Student: How does a binder grip a surface where hydrophobic side chains lie among lysines, arginine and exposed backbone? The target is the protein component of Campylobacter ribonuclease P.

Target sequence: MKINKFDSISDAKEFSRVYQNAKKWHCDLAIVYFLESDTSRFAAVASKKIGKAVVRNRVKRVFRAAFSTLSSELKNGIYIFIAKSGADKVPFDKICKNFKWALKRMDSIKQ

Starting minibinder: MSAHELLIELLKAAIRVAKRKGERDLEEVIREFLEKVERDDDEDLIEGATAFLYIQLDKIGDDEDEDINAAMELLQEIAEQ

Tutor: It has to cover the greasy parts while giving polar groups partners to replace water. All the structures and binding effects here come from computation rather than measurement.

Student: In binder helices 2 and 3, Phe33 rests on target Phe15 and Lys59 hydrogen-bonds to target Phe6's backbone. Does F33M+K59H bind less well than the start?

Tutor: No, it is predicted to bind better, and becomes the parent, the design we build on. Met33 meets target Tyr19, His59 meets target Asp7, and binder Asp25 gains a salt bridge to target Lys13. Flexible methionine may fit more easily, but neither change is isolated.

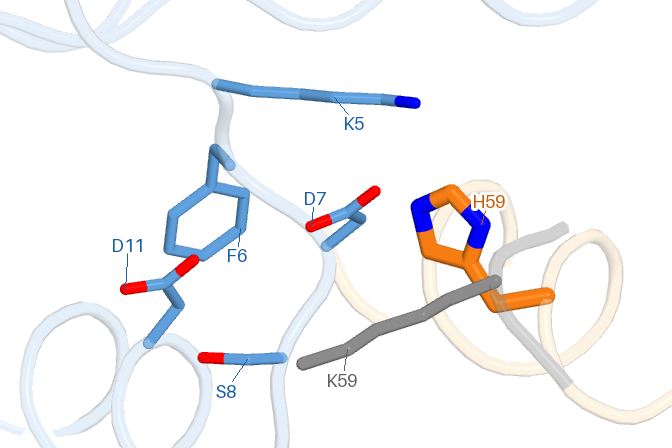
K59H near target Phe6 and Asp7, with the old side chain gray, the new orange and target residues blue. Throughout, dashed lines are the polar contacts of just the one model drawn; the text goes by what most predictions agree on, which may be fewer bonds.

Student: In binder helix 3, Asp44 and Glu47 form salt bridges with target Lys23 and Lys24, respectively. Is D44E+E47N favourable or unfavourable?

Tutor: Favourable in the predictions, so both carry forward into the parent. Glu44's backbone and Asn47 hydrogen-bond to target Ala22's backbone, while binder Leu45 pairs backbones with target Gln20. Together they probably fasten this target loop.

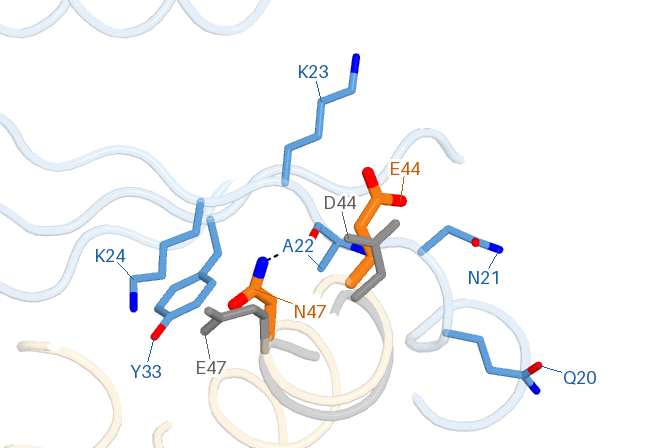
D44E+E47N beside target Ala22, Lys23, Lys24 and Tyr33.

Student: Binder Leu26 in helix 2 grazes target Ala12, and Ile78 in helix 4 grazes target Lys24. How does L26F+I78W look?

Tutor: Very poor; modelled binding deteriorates sharply. Phe26 reaches target Ile9, Trp78 finds no lasting partner, and binder Glu44 loses its backbone bond. The added bulk may shift the helices.

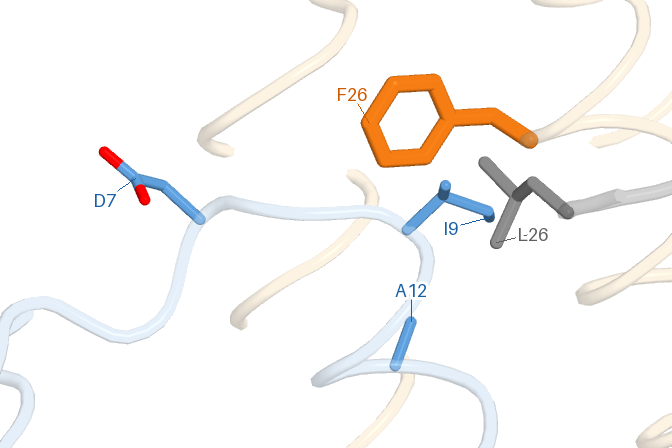
L26F near target Asp7, Ile9 and Ala12.

Student: Binder Asp25 pairs with target Lys13, and Met33 lies against target Tyr19. Should I prioritize D25Y+M33L?

Tutor: No, predicted binding falls. Tyr25 trades the salt bridge for contact with target Ile9, and Leu33 has no stable target contact. Branched leucine may lack methionine's reach, though either change could be responsible.

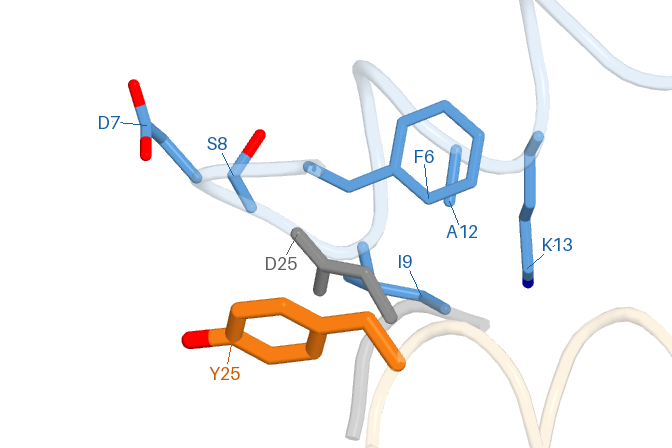
D25Y beside target Ile9, Ala12 and Lys13.

Student: In binder helix 2, Val29 touches target Ser16 and Lys36 hydrogen-bonds to target Gln20. If I introduce V29T+K36R, does binding go down?

Tutor: No, it is expected to hold about steady, and the parent stays. Thr29 touches target Ala12, while Arg36 only brushes target Tyr19 and Gln20. The old contacts seem to contribute little.

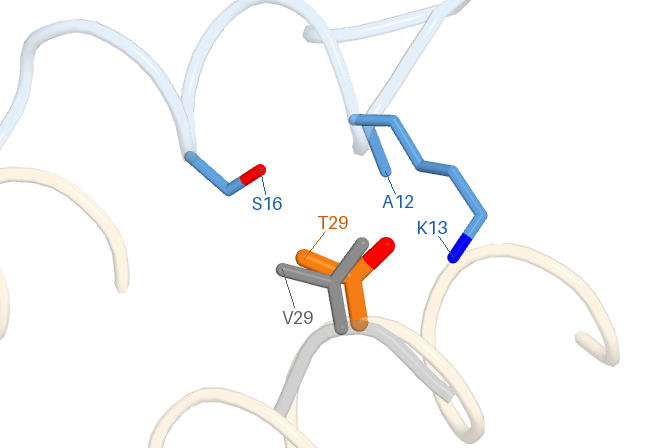
V29T near target Ala12, Lys13 and Ser16.

Student: In binder helix 4, Met72 skims target Val45, while Ala79 touches target Ile31 and bonds through its backbone to target Lys24. Does the M72W+A79L mutant bind less well than the parent?

Tutor: No, about as well by prediction, so neither is kept. Trp72 covers target Val45 and Ser47, and Leu79 still meets target Ile31. Losing polar contacts to target Arg56 and Ser47 may offset the extra packing.

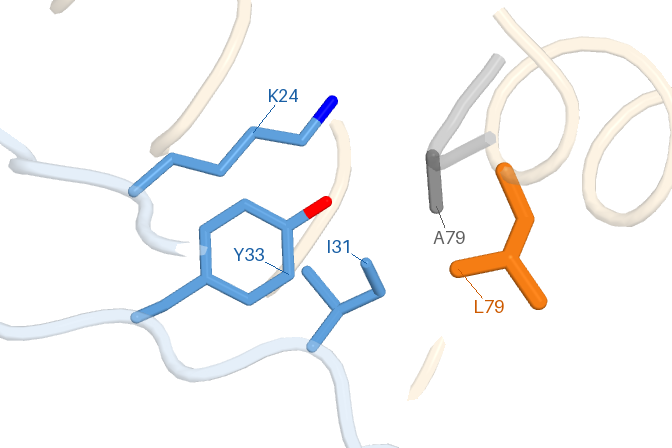
A79L beside target Lys24, Ile31 and Tyr33.

Student: Binder Met33 leans on target Tyr19, and Gly48 in helix 3 lightly touches target Phe15, Tyr19 and Ala22. Is M33F+G48N favourable or unfavourable?

Tutor: Unfavourable, as computed. Phe33 merely grazes target Ser16. Asn48 hydrogen-bonds to target Tyr19's backbone, but binder Glu44's backbone bond disappears. Asparagine may crowd the loop, and losing methionine may also cost something.

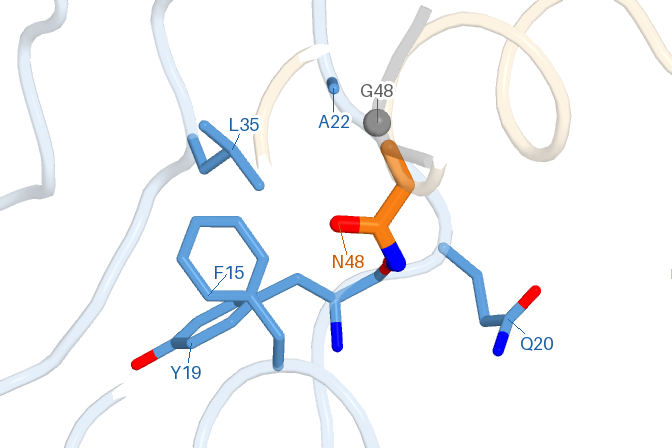
G48N among target Phe15, Tyr19 and Ala22.

Student: Back to binder Leu26, at the edge of target Ala12. How does L26F look alone?

Tutor: Poor; predicted binding deteriorates, although Phe26 contacts target Ser8, Ile9 and Ala12. Contacts with target Tyr19 and Gln20 are lost elsewhere, but don't clearly explain it. The steeper fall with I78W suggests that tryptophan adds its own penalty.

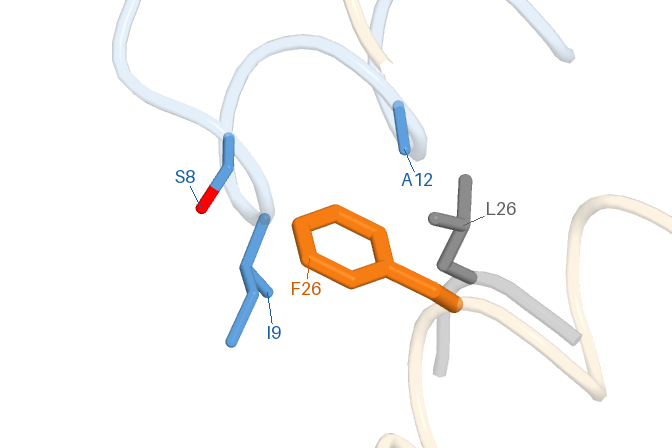
L26F beside target Ser8, Ile9 and Ala12.

Student: In binder helix 3, Ile55 nestles against target Phe15, Ala43 and Ile80, and Gln56 against target Ala12. Should I prioritize I55L+Q56I?

Tutor: No, modelled binding falls. Leu55 touches target Phe6 and Ile80, while Ile56 scarcely reaches that phenylalanine. Shape may matter more here than hydrophobicity alone, though the two effects can't be separated.

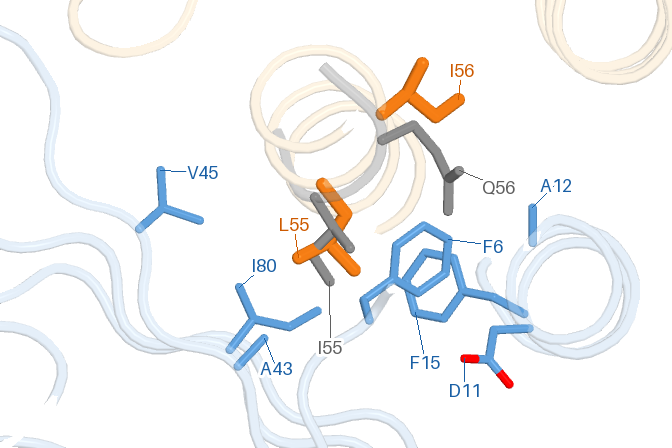
I55L+Q56I among target Phe6, Ala12, Phe15 and Ile80.

Student: Binder Asn47 bonds to target Ala22's backbone, and nearby Ala49 touches target Tyr19. If I introduce N47F+A49M, does binding go down?

Tutor: Yes, it is predicted to drop. Phe47 spreads over target Ala22, Lys23, Lys24 and Tyr33, and Met49 stays on target Tyr19. However, binder positions 44, 45 and 47 lose their hydrogen bonds to the loop, which packing apparently cannot replace.

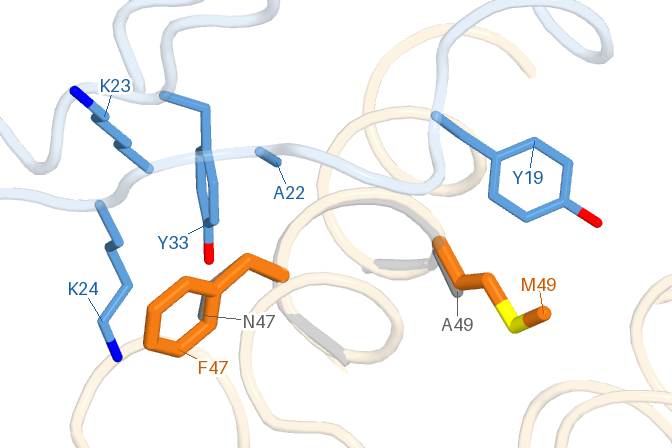
N47F+A49M near target Tyr19, Ala22 and Tyr33.

Student: Binder Asn47 also touches target Lys24 and Tyr33, while Gln56 meets target Ala12. Does N47I+Q56R bind less well than the parent?

Tutor: Yes, far less well in the predictions. Ile47 keeps those neighbours, but its side chain cannot hydrogen-bond. Arg56 bonds to target Asp7's backbone. Losing the amide is a plausible cause, and the longer, charged arginine may contribute.

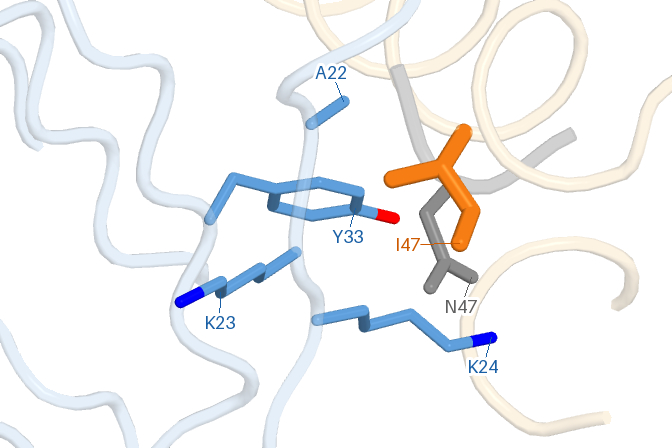
N47I beside target Ala22, Lys24 and Tyr33.

Student: Binder Asp25 has its salt bridge to target Lys13, and Lys36 its hydrogen bond to target Gln20. Is D25E+K36R favourable or unfavourable?

Tutor: Neither; it looks neutral computationally. Glu25 touches target Ile9 and Arg36 touches target Gln20, with both polar links gone. They seem dispensable, which casts more suspicion on M33L in the D25Y+M33L mutant.

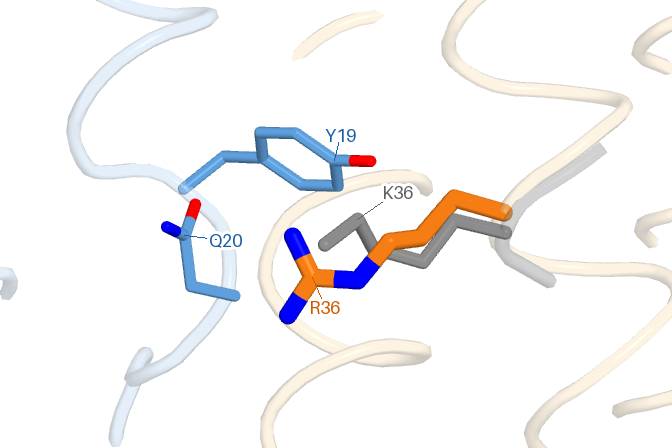
K36R beside target Tyr19 and Gln20.

Student: Binder Ala51, in helix 3, sits against target Tyr33. How does A51L look?

Tutor: Very poor; expected binding deteriorates greatly. Leu51 contacts target Tyr33, Leu35 and Ile80, yet binder Glu44 and Leu45 lose their backbone bonds. The larger side chain probably wedges the helix away from the target loop.

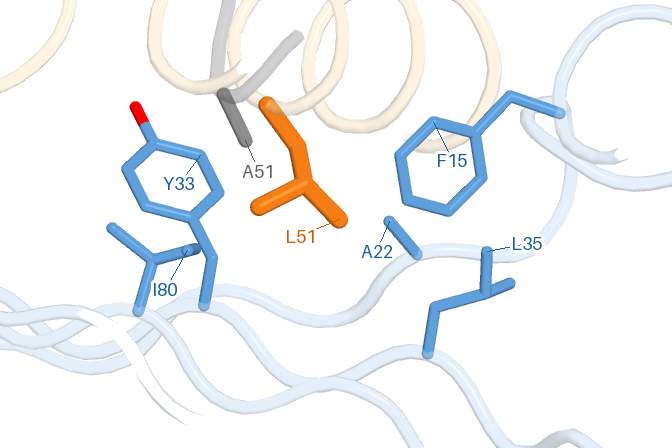
A51L among target Tyr33, Leu35 and Ile80.

Student: Binder Gln56 touches target Ala12, and Asn69 in helix 4 hydrogen-bonds to target Lys48. Should I prioritize Q56T+N69G?

Tutor: No, computed binding falls. Neither new residue keeps a steady hold on the target, and binder Asp63 loses its salt bridge to target Lys48. Both may be too short, and glycine may also loosen its helix.

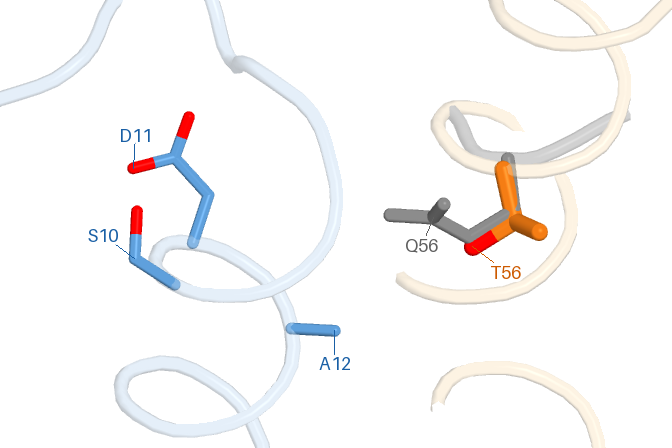
Q56T near target Ser10, Asp11 and Ala12.

Student: Binder Lys36 still bonds to target Gln20. If I introduce K36R alone, does binding go down?

Tutor: No, predicted binding holds roughly steady, and the parent stays. Arg36 only skims target Tyr19 and Gln20. Losing this hydrogen bond is therefore unlikely to explain the setbacks in other mutants.

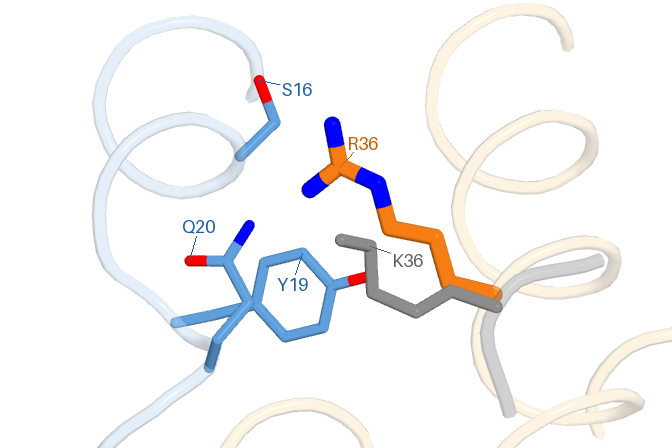
K36R near target Ser16, Tyr19 and Gln20.

Student: Binder Gln76, in helix 4, hydrogen-bonds to target Ser47. Does Q76D bind less well than the parent?

Tutor: No, it is predicted to bind better, and becomes the parent. Asp76 keeps that bond, and binder Met72 settles against target Lys48 as binder Asp63 gives up some contact there. A negative charge probably suits nearby target Lys48 and Lys49, although Asp76 shows no salt bridge.

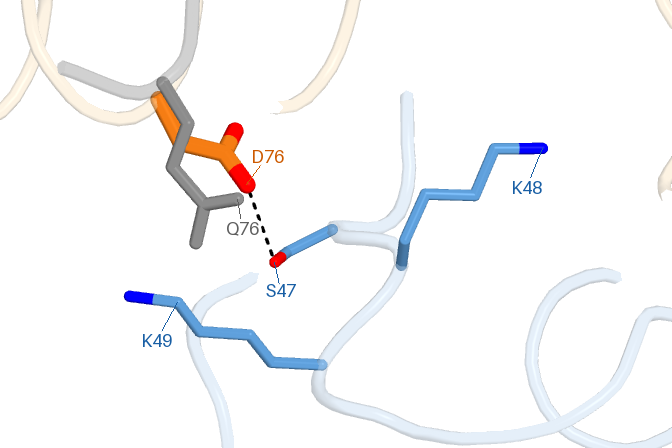
Q76D beside target Ser47, Lys48 and Lys49.

Student: In this parent, binder Ile55 touches target Ile80, and Ala79 meets target Lys24 and Ile31. Is I55Y+A79F favourable or unfavourable?

Tutor: Strongly unfavourable, as modelled. Tyr55 hydrogen-bonds to the backbone of target Phe6 and Asp7 but leaves target Ile80. Phe79 keeps both neighbours but loses the backbone bond to target Lys24. Either ring may be too large for its space.

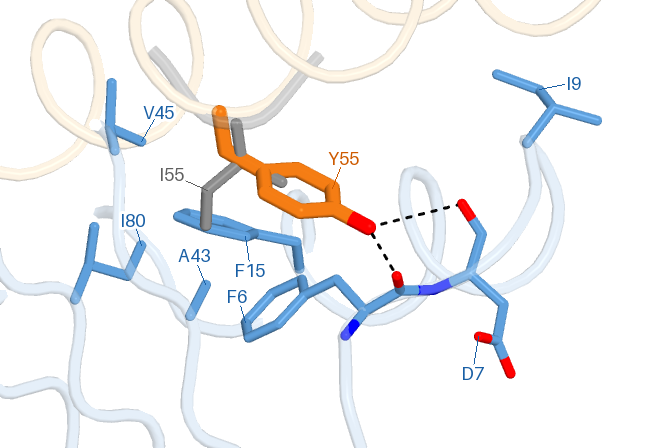
I55Y among target Phe6, Asp7, Ala43 and Ile80.

Student: Which design ranks highest overall?

Tutor: The one carrying F33M+D44E+E47N+K59H+Q76D. It is predicted to bind far better than the start, with a confidently modelled interface.

Its sequence: MSAHELLIELLKAAIRVAKRKGERDLEEVIREMLEKVERDDDEELINGATAFLYIQLDHIGDDEDEDINAAMELLDEIAEQ

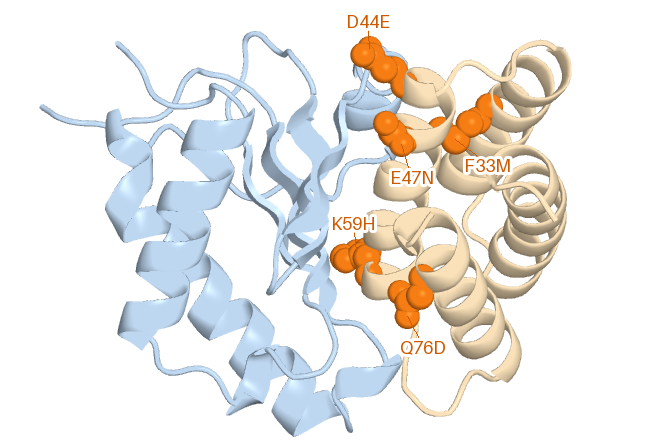
The final complex, with the target pale blue, the binder pale orange and side chains that differ from the start as orange spheres.

Student: So what does this target want from a binder?

Tutor: The predictions favour a closely seated helix 3. Its hydrophobic face puts small Ala51 on target Tyr33, Phe52 on target Ala12 and Phe15, Tyr54 on target Tyr33, Val45 and Ile82, and Ile55 on target Ile80. The two binder aromatics are never varied, so their role is inferred from contacts. Alongside, binder Asn47 and the backbones of Glu44 and Leu45 hydrogen-bond to the target loop at Gln20 and Ala22.

Around that centre, they favour flexible binder Met33 against target Tyr19, polar Asn69 at target Lys48, and acids facing the basic patch: binder Asp58 at target Lys60, Asp63 at target Lys48 and Arg56, Glu80 at target Lys49, and Asp76 at target Ser47. Of the retained changes, only Q76D is supported on its own.

Binder position 36 tolerates lysine or arginine. The predictions argue against extra bulk at binder positions 26 and 51 and, less certainly because the changes come paired, against hydrophobic residues at 47, large rings at 55 or 78, and replacing Gly48 or Gln56. Added contact tends not to pay when it costs the backbone bonds to the target loop.